The target is the EH domain of the actin cytoskeleton-regulatory complex protein pan1 from Aspergillus fumigatus.

Target sequence: DQAKFEQLFKSAVGDSQTMDGEKAKELLLRSRLPGSELSKIWVLSDTTKSGQLFFPEFALAMYLCNLRITGRELPSTLPDKIKNEVSGM

Starting antibody Fv, numbered sequentially along each chain: VH: QVQLVQSGAEVKKPGASVKVSCKASGYNVDEDDINWMRQAPGQGLEWMGWINKMLGFITYADKFQGRVTFTLDTSISTAYMELSRLRSDDTAVYYCARLKRVTRDTGDAADIWGQGTLVTVSS VL: DVVMTQSPLSLPVTLGQPASISCRSSQSVVDSEGTSSLHWYLQKPGQSPQLLIYLASNRYSGVPDRFSGSGSGTDFTLKISRVEAEDVGVYYCMQTLGLPTTFGQGTKLEIK

This is the structural model for those sequences.
Amino acid sequence: DQAKFEQLFKSAVGDSQTMDGEKAKELLLRSRLPGSELSKIWVLSDTTKSGQLFFPEFALAMYLCNLRITGRELPSTLPDKIKNEVSGM
Amino acid sequence: QVQLVQSGAEVKKPGASVKVSCKASGYNVDEDDINWMRQAPGQGLEWMGWINKMLGFITYADKFQGRVTFTLDTSISTAYMELSRLRSDDTAVYYCARLKRVTRDTGDAADIWGQGTLVTVSS
Amino acid sequence: DVVMTQSPLSLPVTLGQPASISCRSSQSVVDSEGTSSLHWYLQKPGQSPQLLIYLASNRYSGVPDRFSGSGSGTDFTLKISRVEAEDVGVYYCMQTLGLPTTFGQGTKLEIK
């Protein structure tokens, strides 16, 4: 799964190291999740509050999408351990 | 020529499982989403779920959750739908369909359908 | 779930006359770009469904121009300007905006 997400990320951002919100929205809308849920996923995933996602944050967004697609609830906030792991990388 | 060719009709007893194959030709099955629908005799169409290849997700309709499994063998361009613990009301024609990507956001339409596979569940 | 309601459910038509089929969704099927994720299919007797109209109003490749679609939001219409014998079958609307994907009940078109 991570290798697939890496390829998708690279194809979406090209030479850039980050994915902006518009590109992320474009990709994640293909999940057919409601925009309100994608907004929540974005807020949780942008752990550095930069308005752009590095790959670890993108991988987190994909994981959160999968939670909702499989009928599981999103957390209201990230556990500090996960937040630190994603933003530290 | 793009087409989806499904496996032949099957007769099953209640409690058994069935696995329907859907072979794609004329395009790369990796790049399009495969949907599964069914249609009971004299009834309308019912969506069973899909494989979202772009994002790498599989989604099952709630009604079938726990009984249905979708798989994809990309080496032979074949998708599979397996439905377990069959009941008489699972008698239907089962279809696979390709979703054509028509917008960046949503709006996928099922443009190519398999010919259908009749599954009859009777004691 | 988005409920799709078609009317009429049975549509006898004289050959060569126009036909019109309505589809109403229980909630908007408009995506974030303003596009209606609503599609029309024909299932001819003994065949699998075939796509006629996608995104409310676009004819799919190879579909005759006597077929047209219109509508936005929650109210959609499929029109056939002059019904031909090959148009017999069941017509379905389908929305793909929300999960699960849902279909109308079908409209059976027959030549009377």

All structures and effects on binding are a model's predictions, plausible but unmeasured.

The first trial combines H:F57L in CDR-H2 with H:R104K+H:D105Y in CDR-H3 (H: and L: mark the heavy and light chains; target residues have no prefix). The starting antibody cannot be placed reliably on the target, so its contacts are unknown. Predicted binding is essentially unchanged. The placement stays uncertain, and the start remains the current lead.

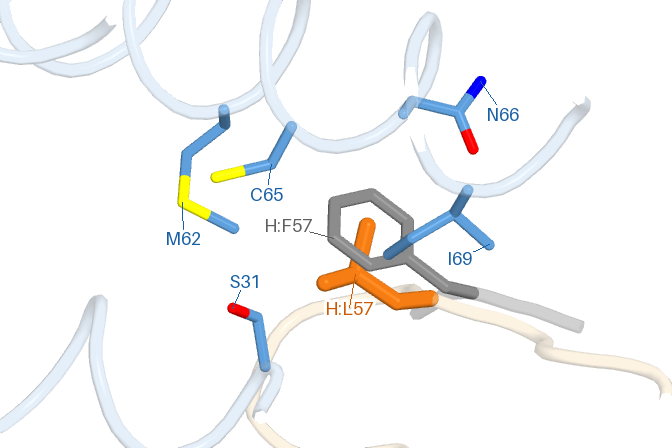
H:F57L is shown with S31, M62, C65, N66 and I69, the old side chain in gray, the new in orange and target residues in blue. Here and below, any dashes link polar atoms that lie close in one sampled model; the text goes by what most predictions agree on, which may be fewer bonds.

The second trial, H:K53P+H:M54L+L:G98Q, alters CDR-H2 and CDR-L3, again at positions without known contacts. By the model, this variant is more likely to bind, and it becomes the current lead. The backbones of H:P53 and H:L54 hydrogen-bond to K4, and H:L54 rests against R30, while L:Q98 finds no consistent partner. Proline may stiffen the loop in a suitable shape, although no mutation can be credited individually.

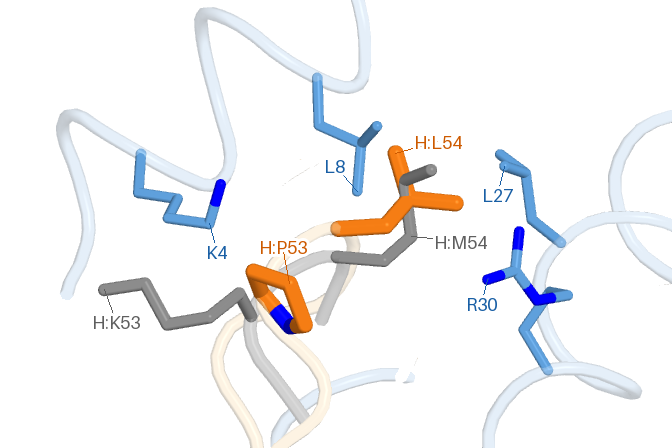
H:K53P+H:M54L is shown with K4, L8, L27 and R30.

Next, H:T59K replaces a CDR-H2 threonine that lies against I69 on a target helix. The modelled interaction gets much stronger, and the mutation is kept. Lysine preserves that contact and adds a hydrogen bond to the I69 backbone; H:W50 also reaches I69, while H:L55 leaves M62. Lysine probably suits the site because its long hydrocarbon stem can cover the isoleucine while its amine reaches the backbone.

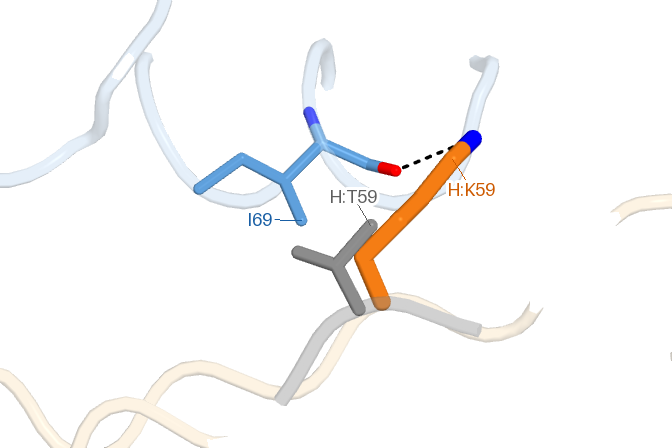
H:T59K is shown beside I69.

H:N52L+H:P53A changes two hydrogen-bonding residues of CDR-H2: the asparagine bonds to the R30 backbone, and the proline's backbone to K4. The pair is computed to be unfavorable and is dropped. Both bonds disappear and the antibody shifts, with H:L52 settling against S31 and R32. Leucine's side chain cannot hydrogen-bond and alanine is more flexible than proline, so either could unseat the loop.

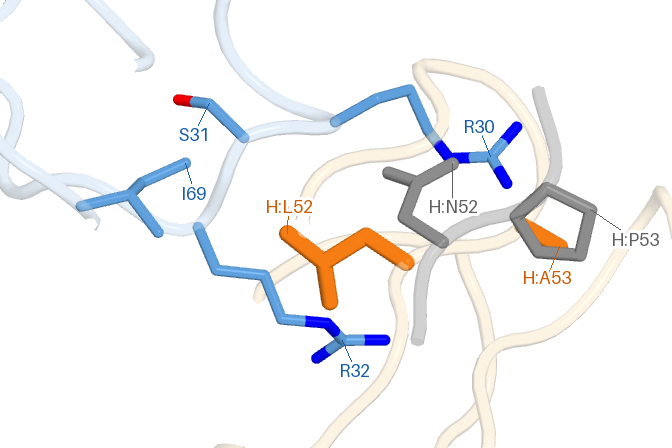
H:N52L+H:P53A appears with R30, S31, R32 and I69.

H:W50H puts a smaller, more polar ring in place of the CDR-H2 tryptophan spanning S31, R32 and I69. Predicted binding is far weaker, so tryptophan stays. The variant has no dependable bound arrangement, which suggests that the broad indole surface helps seat the whole antibody.

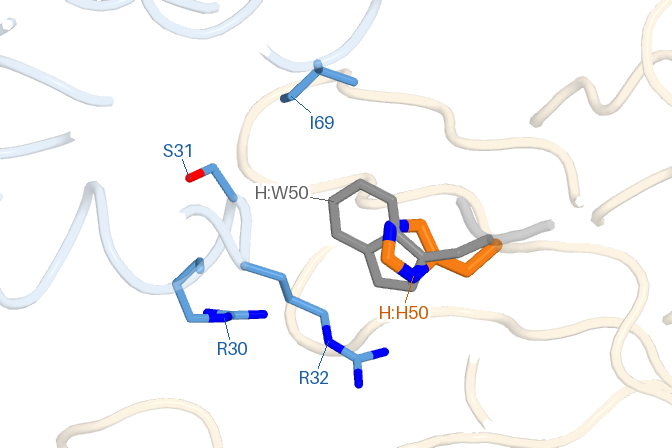
H:W50H appears with R30, S31, R32 and I69.

H:I58L+L:L97G concerns peripheral residues of CDR-H2 and CDR-L3, which graze I69 and R32, respectively. The variant is predicted to bind worse and is set aside. H:L58 still grazes I69, and L:G97 has no lasting contact. The cost may be indirect, since H:N52 loses its hydrogen bond and packing rearranges across CDR-H2.

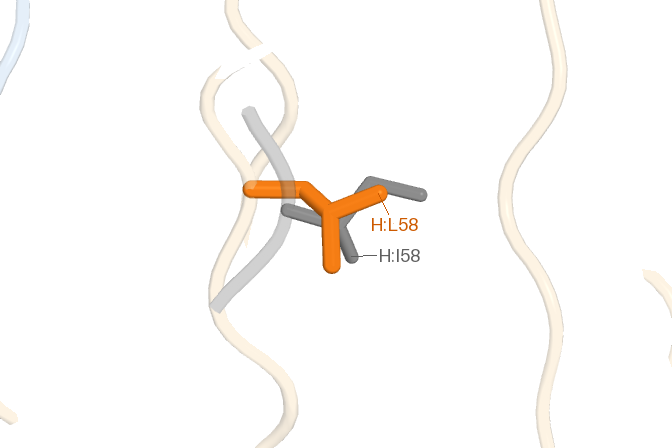
H:I58L is shown with no target residue near enough to draw.

In H:F57L+H:D108V, the outgoing phenylalanine covers S31, M62, C65, N66 and I69, and the CDR-H3 aspartate forms a salt bridge with R32. Predicted binding is slightly stronger, and both mutations carry forward. Leucine retains S31, N66 and I69, whereas valine only brushes R32. That arginine also loses its salt bridge to H:D33 but gains a hydrogen bond to the L:T96 backbone. These exchanges do not clearly explain the small gain.

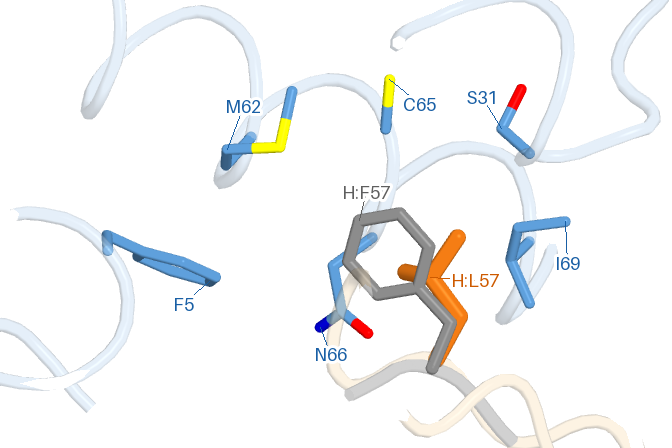
H:F57L is drawn with F5, S31, M62, C65, N66 and I69.

H:I34M+L:T101D pairs a CDR-H1 position lacking regular target contact with a CDR-L3 threonine at the fringe of R32. The combination is computed to be favorable and joins the current lead. L:D101 forms a salt bridge with R32, while H:M34 stays uninvolved. The new charge pair is the likelier cause, though an internal effect of methionine cannot be excluded.

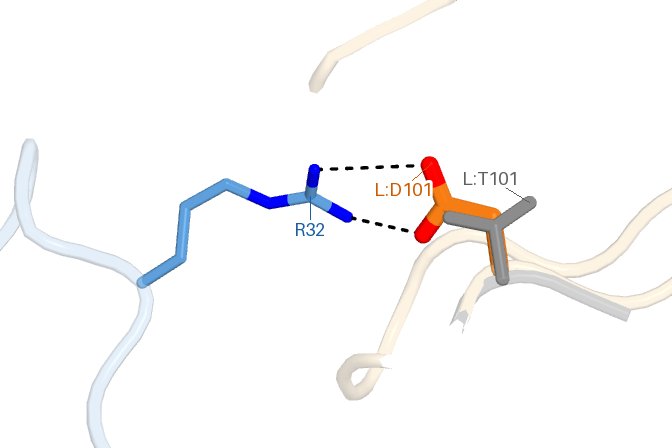
L:T101D is drawn beside R32.

In CDR-H3, H:R104K+H:D105S replaces an arginine with no persistent target partner and an aspartate that leans on L29. The modelled interaction is about as strong as before, and the current lead stands. Lysine likewise finds no partner, serine only skims L29, and H:L99 gains contact with R32. Neither original side chain appears essential.

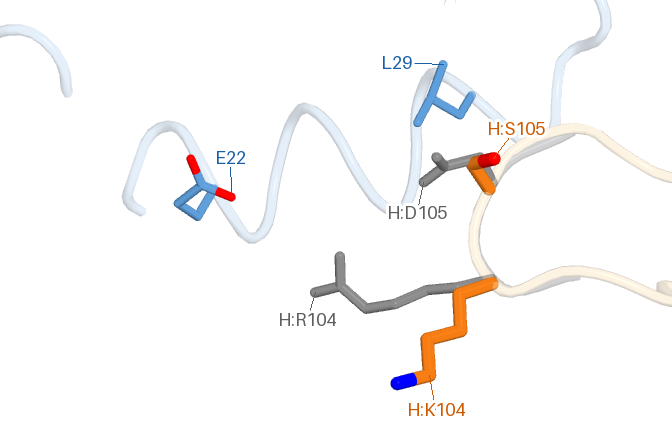
H:R104K+H:D105S is shown with E22 and L29.

H:L57F+H:K59T restores two starting residues. In the current lead, the leucine touches S31, C65, N66 and I69, and the lysine holds I69 by packing and a hydrogen bond. The variant is far less likely to bind, by the model, and is discarded. Phenylalanine adds M62, but threonine scarcely reaches I69, and H:W50 and H:L54 lose contacts. Given the large effect of H:T59K alone, losing lysine probably explains most of the decline.

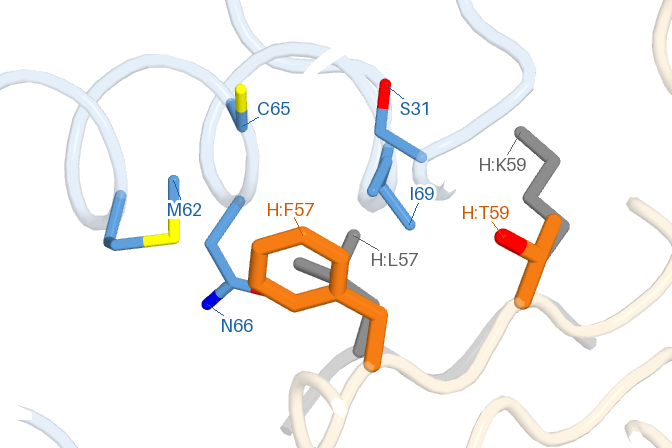
H:L57F+H:K59T is shown with S31, M62, C65, N66 and I69.

H:L54R+H:K59L exchanges the same lysine together with the leucine lying against L8 and R30. The modelled interaction gets weaker, and neither mutation is retained. H:R54 brings positive charge close to R30, while H:L59 touches I69 without a hydrogen bond; the bond between H:P53 and K4 also disappears. Repulsion and lost hydrogen bonding may both contribute.

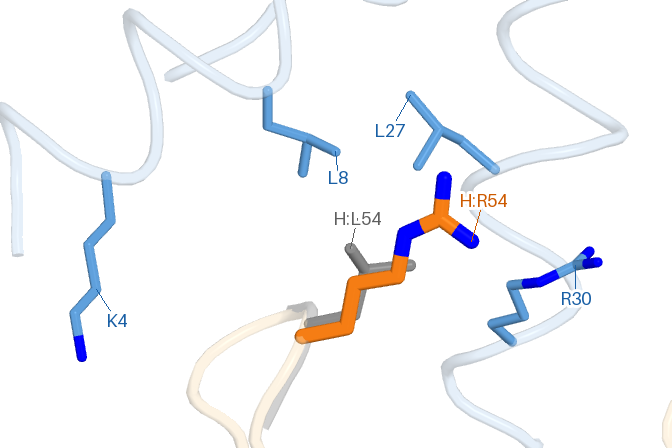
H:L54R appears with K4, L8, L27 and R30.

H:P53D+H:V108Q introduces polar side chains where proline bonds to K4 through its backbone and valine brushes R32. Predicted binding hardly moves, leaving the current lead in place. Aspartate keeps the backbone bond and adds a salt bridge to K4, and glutamine hydrogen-bonds to R32. These gains may be offset by the cost of shedding water and by packing lost at H:W50 and H:T106.

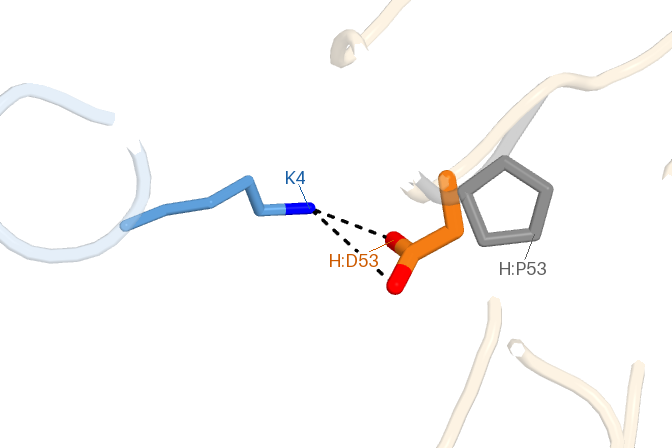
H:P53D appears beside K4.

H:N35Y+H:I58M+L:T96Y involves three loops. The CDR-H1 asparagine lightly touches R32, the isoleucine skims I69 and T70, and the CDR-L3 threonine's backbone hydrogen-bonds to R32. The variant is predicted to bind much worse and is dropped. The new residues keep similar contacts, apart from T70, but H:W50 separates from S31 and I69, and H:P53 loses its bond to K4. Two bulky tyrosines near R32 may crowd the interface, although the mutations are not tested separately.

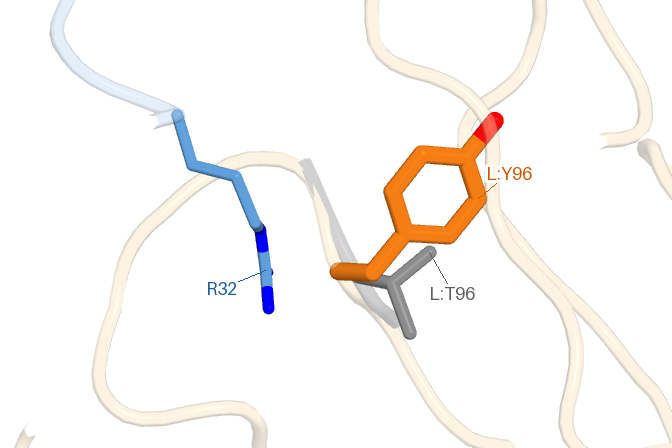
L:T96Y is drawn with R32.

H:R101Y replaces a CDR-H3 arginine that lies against R30 despite their shared positive charge. The mutation is computed to be roughly neutral and is not adopted. Tyrosine keeps the packing and hydrogen-bonds to the R30 backbone, but H:W50, H:L54 and H:T106 lose contacts, perhaps cancelling any relief from repulsion.

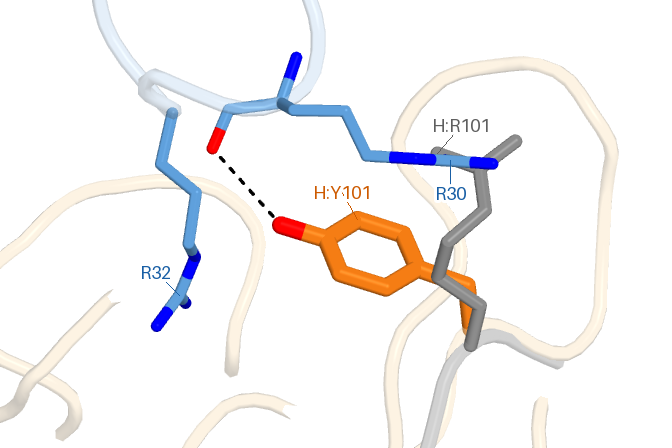
H:R101Y is drawn with R30 and R32.

The best design overall comes from the eighth trial and carries H:I34M+H:K53P+H:M54L+H:F57L+H:T59K+H:D108V+L:G98Q+L:T101D. It has a confidently modelled interface and is predicted to bind far better than the start.

Final sequence: VH: QVQLVQSGAEVKKPGASVKVSCKASGYNVDEDDMNWMRQAPGQGLEWMGWINPLLGLIKYADKFQGRVTFTLDTSISTAYMELSRLRSDDTAVYYCARLKRVTRDTGVAADIWGQGTLVTVSS VL: DVVMTQSPLSLPVTLGQPASISCRSSQSVVDSEGTSSLHWYLQKPGQSPQLLIYLASNRYSGVPDRFSGSGSGTDFTLKISRVEAEDVGVYYCMQTLQLPDTFGQGTKLEIK

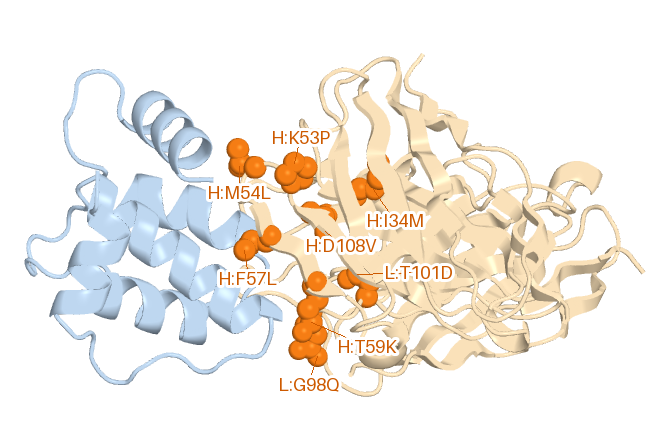
The final complex is shown with the target in pale blue, the binder in pale orange and side chains differing from the start as orange spheres.

For this target, the predictions favor an interface carried by CDR-H2. The clearest preferences are a broad aromatic at H:50, spanning S31 and R32, and lysine at H:59, able both to pack against I69 and to hydrogen-bond to its backbone. Combined mutations more tentatively support asparagine at H:52, a backbone at H:53 that reaches K4, leucines at H:54 and H:57 against the target helices, and an acidic side chain at L:101 facing R32. The predictions disfavor shrinking H:W50 or H:K59, and probably also placing positive charge at H:54 or crowding R32 with large rings. Extra polar contacts appear to offer little when existing packing is lost in exchange.